# Mutations in a minibinder against a bacterial SDR family oxidoreductase

The target is a bacterial SDR family oxidoreductase: MSSVGGRPCAHADAKSSGEGHMDLKLKDRVAIVTGAASGLGRSIAGVLHEEGCRLLLADINEAGLLETAADLKTENRKPETIAVDVRSFEQCRAMVERAIDVHGQVDILVNSAGIGGPLSFFAETQPSDWRDLIEINLVGVMNCCRAVTDHMIERRYGKIVSLASEAGKANEKRLVVYGTTKGGVISLTRGLAVELGRFGINVNAVCPGVTHTPMTAYLTEEIEREAVKFYPLGRLGQPEDISPLVAFLASDLSSWITGQAISVNGGFGRA

Starting binder: SVPNALLSPEQQQARAKRYQELREKLQALFPVVDFFRRLHLQAIENGDSQELVEYLEDRKNRVLDLMQEIYKAIKAL

Computed backbone of the complex, before any changes:
């Protein structure tokens, strides 16, 4: 508050963001979400759809895309889908062309397609394993960004949000190749932000923390029971703890944020 | 593994579903690795016992072992 004259408490900013009143002004923005067939990409697509975005959902798994689209259908606003292997620049270009054809433009690109592994010591890895991982996690992100860049430059508008990893910030034993690809995504994010900022294009990355999922429920529950004292917020995350930040970074409310790799992890990691 | 063109439509769908299930499981475990990695580093920074430091690194490695088995299963599809 201004403690003088009886003004309200100085915490008004937090109240707005926590009450569900914030309007991200995403209605009718056009978003491409790669990796949308499952996992966090599907969750991100859900939040953007709920905020009123017109979507093109992309993934190599066409059946999973159709499931995501069906789950998000509301009256006559079903997301569009396209099967895409991000390793192919031609398919990434076709993806952008499709979004322009059906929605008129592309405002937002979310890069969430990616794979894990190999998860052995570097000396035990094979170069063929490197190539697959690099081609999907790094080159695939570069392909999608390159495919959309001319369009966003011409429009002088764009939001690019990529899923990175803590392994990209601080690499680790048995994650050397994976962390290298995610470090590449972080570096790409910074470089694109510098080059594209003058065109009104924001480029950011998000690094998710430990989240509860049906696939790992027994493990995450065990971790939570044993390590609550190490989490400042006293719990593990849910996909819904992460996807709102992606939506915020896809919106004009974050226009002064660019070139950042932002962790969403309940305060567990603080760098 | 057998190319998709040599599989029936039903076999293609089953493989795709299995692939997606394994990918989701693998992706969900990356943050768990990061959890133990950060605890391990924190224990080192705090000057905690060597026993605790080694325990936390071992927990991290056990999660990575599980993830490696999942990765191998994906590659075998």
């Amino acid at each position: 508050m201004s403690s003088v004259g009886g003004r309200p408490c100085a915490h008004a900013d937090a109240k707005s963001s926590g009450e569900g009143h914030m309007d991200l002004k995403l209605k009718d923005r056009v978003a491409i979400v790669t990796g949308a067939a499952s996992g966090l990409g599907r969750s991100i697509a859900g939040v953007l759809h709920e905020e009123g975005c017109r979507l093109l959902l992309a993934d190599i798994n066409e059946a999973g895309l159709l499931e995501t689209a069906a789950d998000l259908k509301t009256e006559n606003r079903k997301p569009e889908t396209i099967a895409v292997d991000v390793r192919s620049f031609e398919q990434c270009r076709a993806m952008v062309e499709r979004a322009i054809d059906v929605h008129g433009q592309v405002d937002i690109l979310v890069n969430s397609a990616g794979i894990g592994g190999p998860l052995s010591f570097f000396a035990e890895t094979q170069p063929s394993d490197w190539r697959d991982l690099i081609e999907i996690n790094l080159v695939g992100v570069m392909n999608c960004c390159r495919a959309v860049t001319d369009h966003m430059i011409e429009r002088r508008y764009g939001k690019i949000v990529s899923l990175a990893s803590e392994a990209g910030k601080a690499n680790e034993k048995r994650l050397v190749v994976y962390g290298t690809t995610k470090g590449g995504v972080i570096s790409l994010t910074r470089g694109l932000a510098v080059e594209l900022g003058r065109f009104g294009i924001n480029v950011n990355a998000v690094c998710p923390g430990v989240t509860h999922t049906p696939m790992t429920a027994y493990l995450t529950e065990e971790i939570e029971r044993e390590a609550v004292k190490f989490y400042p917020l006293g719990r593990l995350g849910q996909p819904e703890d992460i996807s709102p930040l992606v939506a915020f970074l896809a919106s004009d409310l974050s226009s002064w944020i660019t070139g950042q790799a932002i962790s969403v992890n309940g305060g567990f990691g603080r760098a | 593994s057998v190319p998709n063109a040599l599989l029936s439509p039903e076999q293609q769908q089953a493989r795709a579903k299995r692939y997606q299930e394994l990918r989701e499981k693998l992706q969900a475990l990356f943050p768990v690795v990061d959890f133990f990695r950060r605890l391990h580093l924190q224990a080192i920074e705090n000057g905690d016992s060597q026993e605790l430091v080694e325990y936390l690194e071992d927990r991290k490695n056990r999660v990575l072992d599980l993830m490696q088995e999942i990765y191998k299963a994906i590659k075998a599809l």

All structures and binding outcomes described here are computed, and none comes from a measurement.

## Ala28 to Arg

Binder Ala28, in helix 1, only grazes target Thr213 and Thr216. What happens when it becomes Arg?

Prediction: Predicted binding is weaker, and Ala28 stays. The candidate has no reliable modelled placement, though a long, charged side chain may be hard to fit here.

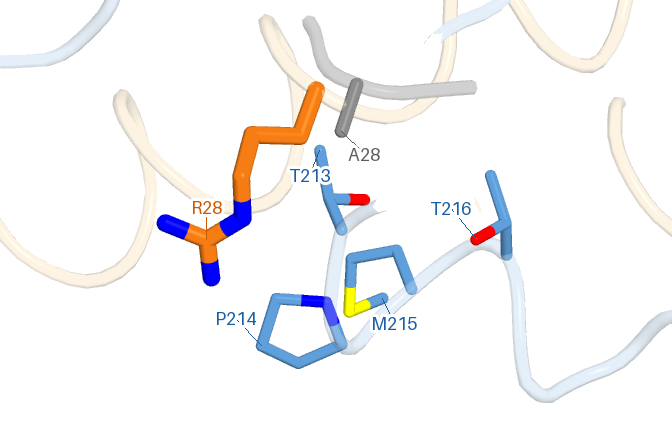
Ala28 to Arg near target Thr213, Met215 and Thr216, with the old side chain gray, the new one orange and target residues blue. These views use one predicted model apiece and draw its polar contacts as dashes; the text goes by what most predictions agree on, which may be fewer bonds.

## Leu29 to Glu

In helix 1, binder Leu29 rests against target Thr216. How does Glu fare in its place?

Prediction: This candidate has weaker predicted binding and is set aside. Its contacts are uncertain, but replacing a hydrophobic contact with a partly buried charge is probably costly.

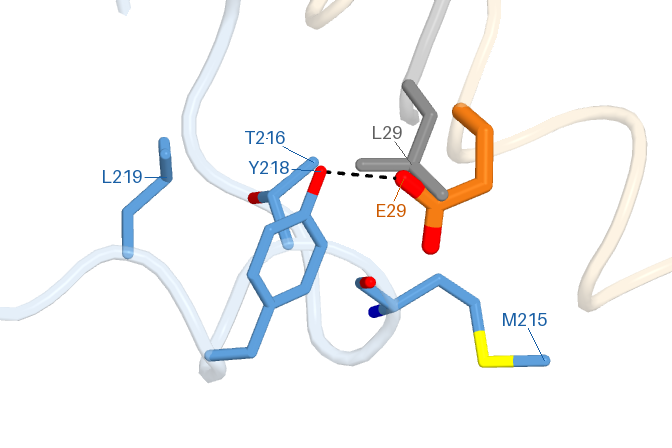
Leu29 to Glu, with target Met215, Thr216, Tyr218 and Leu219.

## Leu26 to Arg

Binder Leu26, in helix 1, lies against Gly116 in a target loop. What does Arg do here?

Prediction: Binding is predicted to weaken, so Leu26 remains. No dependable bound structure emerges. Leucine plausibly covers the loop backbone more comfortably than a charged group that needs water.

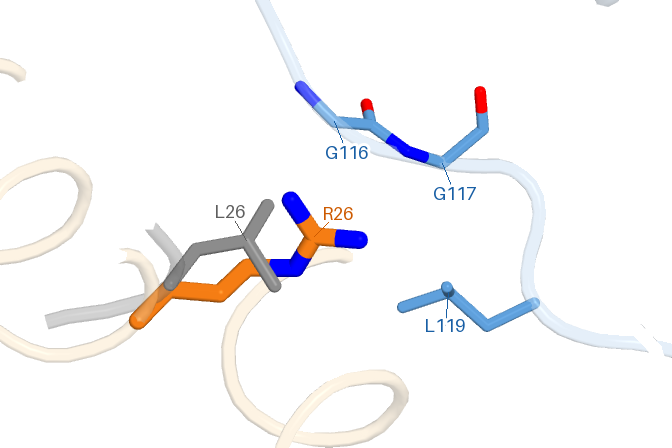
Leu26 to Arg, overlaid on the earlier design's pose, with target Gly116, Gly117 and Leu119.

## Val32 to Met

Binder Val32, in helix 1, touches target Ile223. What follows from a mutation to the longer Met?

Prediction: Predicted binding is stronger, making this the best design so far. Met32 reaches target Val210 as well as Ile223, perhaps filling this hydrophobic patch more fully in the present design.

Other contacts shift too, and may contribute. Binder Val33 meets target Leu175, and binder Tyr55 hydrogen-bonds to target Glu226. Binder Leu29, Phe35 and Tyr71 lose their respective contacts with target Thr216, Ile223 and Asp129.

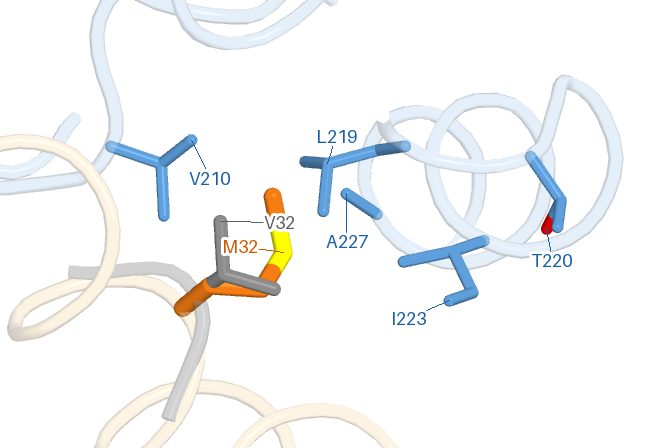
Val32 to Met, with target Val210, Leu219, Thr220, Ile223 and Ala227.

## Leu29 to Val

Binder Leu29 now sits against target Leu219. How does the smaller Val compare?

Prediction: Predicted binding is far weaker, and Leu29 is kept. The candidate cannot be placed with confidence. Since both Glu and Val fall short, the position seems to need leucine's reach and shape as well as its hydrophobicity.

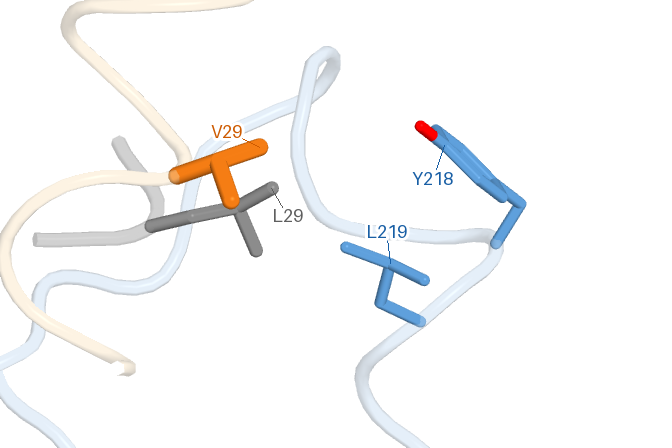
Leu29 to Val beside target Tyr218 and Leu219.

## Phe35 to Tyr

Binder Phe35, in helix 1, nestles among target Ala227, Phe230, Tyr231 and Phe268. What is the effect of the hydroxyl that Tyr adds?

Prediction: The mutation makes predicted binding far weaker and is dropped. The bound arrangement is uncertain, but this largely aromatic pocket may offer a hydroxyl neither room nor a hydrogen-bond partner.

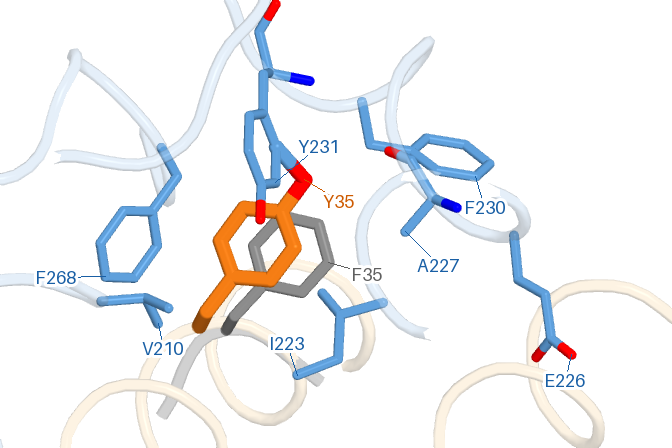
Phe35 to Tyr among target residues including Ala227, Phe230, Tyr231 and Phe268.

## Lys75 to Gln

Binder Lys75, in helix 2, forms a salt bridge with target Asp129. What happens with neutral Gln?

Prediction: Weaker binding is predicted, so Lys75 stays. Loss of the charge attraction is a reasonable explanation, although there is no trustworthy pose to confirm it.

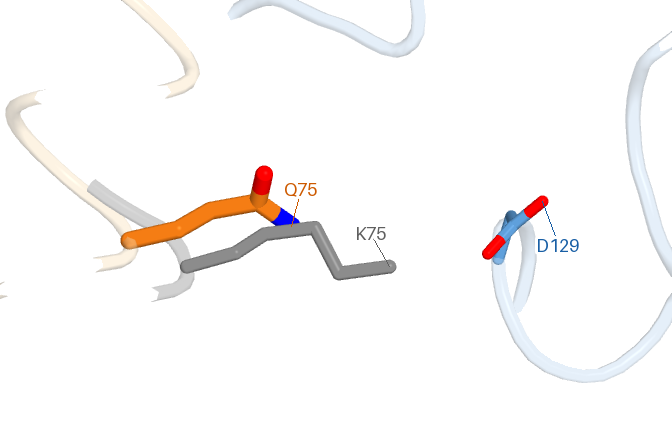
Lys75 to Gln beside target Asp129.

## Arg23 to Gln

Binder Arg23, in helix 1, makes only glancing contact with target Asp59, Ile60 and Gly114. How does Gln fare here?

Prediction: With stronger predicted binding, this candidate becomes the best design so far. Gln23 lies against target Ile115 and hydrogen-bonds to the backbone of target Gly116, while binder Arg59 loses its salt bridge to target Glu222. The shorter, neutral amide appears to fit this loop more closely than arginine.

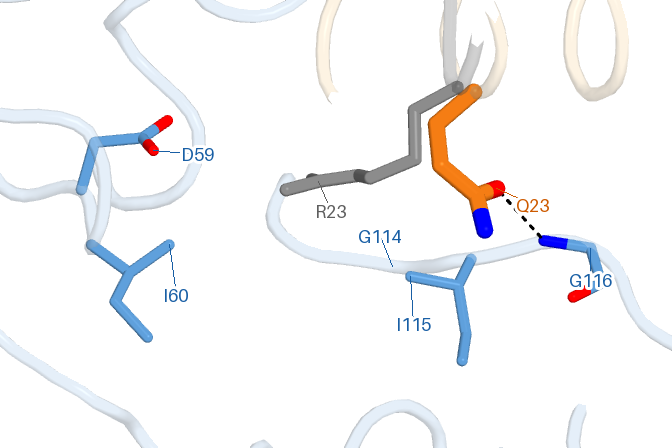
Arg23 to Gln, with target Asp59, Ile60, Gly114, Ile115 and Gly116.

## Leu66 to Met

In helix 2, binder Leu66 just brushes target Leu219 and Thr220. What comes of the more flexible Met?

Prediction: Predicted binding is about the same, and Leu66 is retained. Met66 settles against target Leu219, but binder Leu29 loses contact with target Thr220, so the gain and loss may cancel.

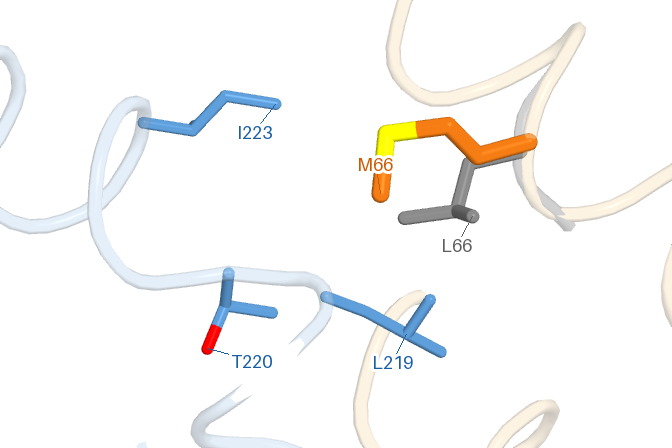
Leu66 to Met, with target Leu219, Thr220 and Ile223.

## Phe30 to Tyr

Binder Phe30, in helix 1, is surrounded by target Gly116, Leu119, Leu175 and Tyr178. What does Tyr do at this position?

Prediction: Binding is predicted to be stronger, and Tyr30 joins the best design so far. It keeps those contacts and adds a hydrogen bond to the backbone of target Gly117. That partner probably explains why a hydroxyl suits this site better than position 35.

Elsewhere, binder Leu56 meets target Phe230 and binder Arg62 meets target Ile223. Binder Gln20 loses its hydrogen bond to target Ser38, and binder Glu21 leaves target Met215.

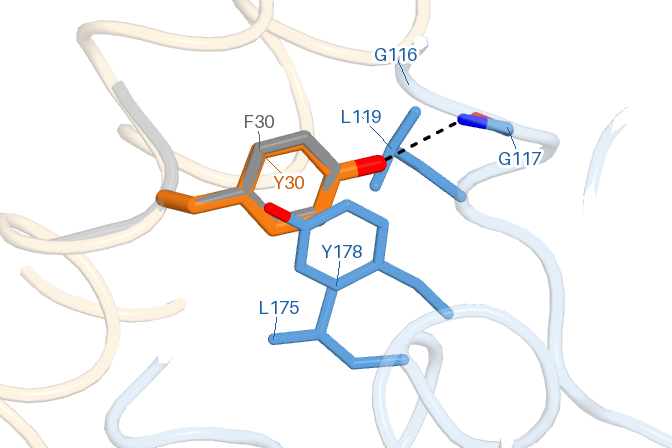
Phe30 to Tyr, with target Gly116, Gly117, Leu119, Leu175 and Tyr178.

## Arg59 to His

Binder Arg59, in helix 2, leans on target Glu226 and forms a salt bridge with it. How does His compare?

Prediction: There is little change in predicted binding, and Arg59 stays. His59 hardly reaches Glu226, but binder Arg62 trades its contact with target Ile223 for a salt bridge to target Glu222, which may compensate.

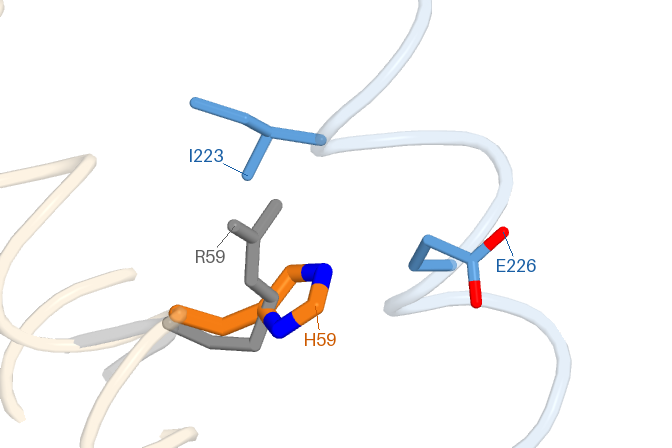
Arg59 to His near target Ile223 and Glu226.

## Gln13 to Val, Glu24 to Asp and Gln27 to Leu

Along binder helix 1, Gln13 skims target Ala63, and Glu24 touches target Gly39 and hydrogen-bonds to its backbone. Binder Gln27 contacts target Ile115 and hydrogen-bonds to the backbone of target Gly114. What happens when they become Val, Asp and Leu together?

Prediction: Predicted binding is stronger, and all three mutations are carried forward. Val13 has no lasting target contact, Asp24 hydrogen-bonds to target Ser38, and Leu27 fits against target Ile115 and Tyr178. Binder Lys25 gains a hydrogen bond to target Tyr218, while binder Arg62 loses touch with target Ile223. Hydrophobic packing or the new hydrogen bonds could be responsible, but no mutation can be credited alone.

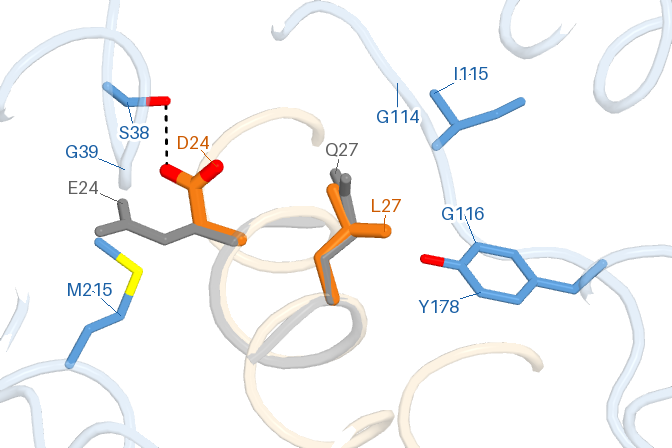
Gln27 to Leu and Glu24 to Asp, with target Ser38, Gly39, Gly114, Ile115 and Tyr178.

## Phe36 to Tyr

Binder Phe36, in helix 1, presses against target Ile223 and Ala227. How does this ring respond to a hydroxyl?

Prediction: Predicted binding is essentially unchanged, so Phe36 remains. Tyr36 keeps only the Ile223 contact, and a hydrogen bond from binder Tyr55 to target Glu226 may offset the loss.

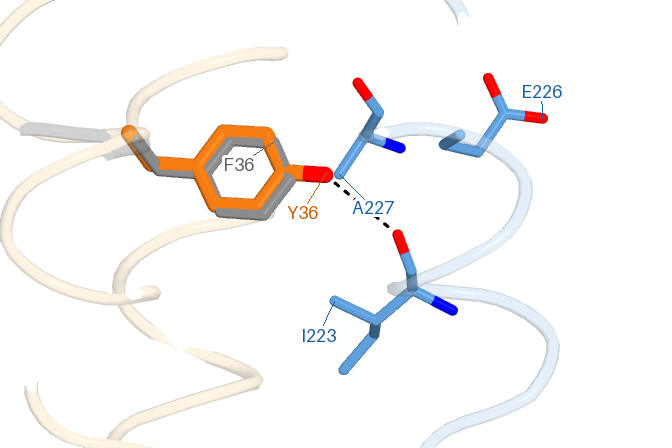
Phe36 to Tyr, with target Ile223, Glu226 and Ala227.

## Met32 to Val

Binder Met32 now contacts target Val210, Ile223 and Glu224. What does a return to Val do?

Prediction: The candidate is about level with the best design so far in predicted binding, and Met32 is kept. This time Val32 reaches both Val210 and Ile223, suggesting that methionine's earlier advantage depends on the surrounding design.

Binder Phe35 exchanges target Phe230 for Ile223, and binder Arg38 meets target Gly269. Binder Lys25 and Val63 lose their respective contacts with target Tyr218 and Ile223.

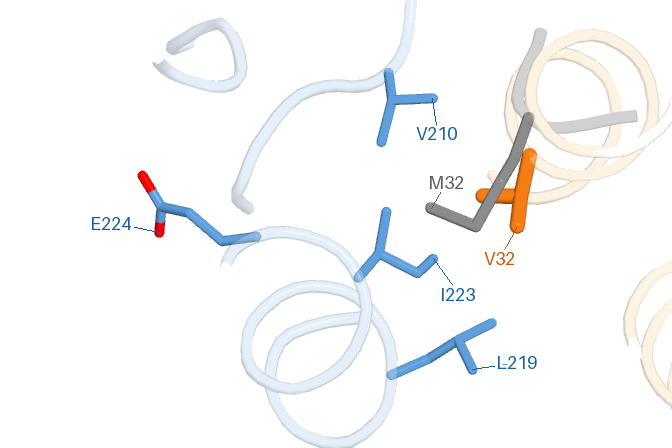
Met32 to Val, with target Val210, Leu219, Ile223 and Glu224.

## Asp48 to Asn, Leu64 to Ser and Tyr71 to Phe

Binder Asp48, in a loop, has no consistent target contact. In helix 2, binder Leu64 lies against target Arg174 and Leu175, with a backbone hydrogen bond to Arg174, while binder Tyr71 covers target Gly117, Pro118 and Leu119. How do Asn, Ser and Phe fare together in these places?

Prediction: Far weaker binding is predicted, and none of the three is kept. Asn48 still lacks a steady contact, Ser64 touches only Arg174 and loses the hydrogen bond, and Phe71 swaps Leu119 for target Asp129. Binder Tyr55 gains a hydrogen bond to target Glu226. Reduced hydrophobic packing along helix 2 is a plausible cause, but the mutations' effects cannot be separated.

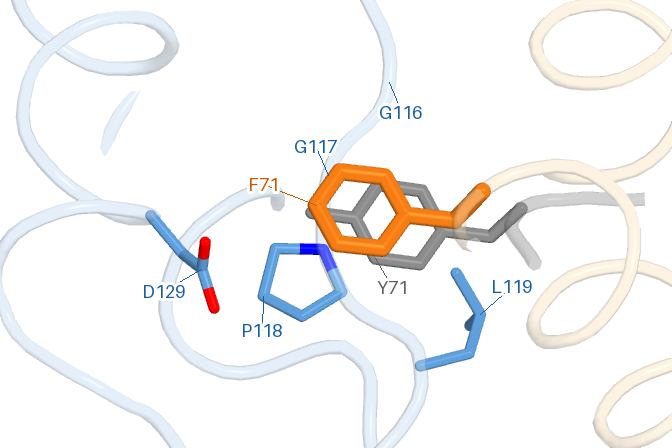
Tyr71 to Phe, with target Gly117, Pro118, Leu119 and Asp129.

## The overall best design

The best design combines Gln13 to Val, Arg23 to Gln, Glu24 to Asp, Gln27 to Leu, Phe30 to Tyr and Val32 to Met. Its predicted binding is far stronger than the starting binder's, and its interface is modelled with confidence.

Final sequence: SVPNALLSPEQQVARAKRYQELQDKLLALYPMVDFFRRLHLQAIENGDSQELVEYLEDRKNRVLDLMQEIYKAIKAL

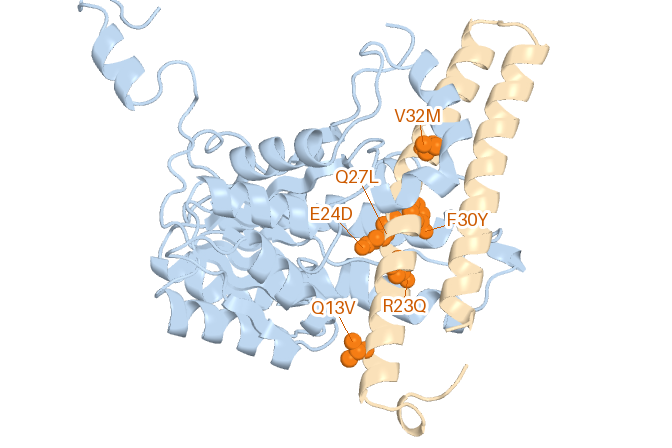
The whole final complex, with the target pale blue, the binder pale orange and side chains that differ from the start as orange spheres.

## What this target wants from a binder

The predictions favor a hydrophobic face on binder helix 1, with Leu at 26 and 29 and Phe35 in the target's aromatic pocket. Position 32 accepts Met or Val in the final setting, and position 36 accepts Phe or Tyr.

Beside the target's glycine-rich loop, they favor neutral side chains that hydrogen-bond to its backbone, namely binder Gln23 and Tyr30. Binder Leu27 and Asp24 are supported only as a group with Val13.

On binder helix 2, the predictions favor keeping the positive Lys75, along with Leu64 and Tyr71, though the latter two are varied only within a combined change. Position 59 tolerates His, and position 66 tolerates Met.

The predictions argue against Arg at binder positions 26 or 28, Glu or Val at 29, Tyr at 35, Gln at 75, and the combination of Asn48, Ser64 and Phe71.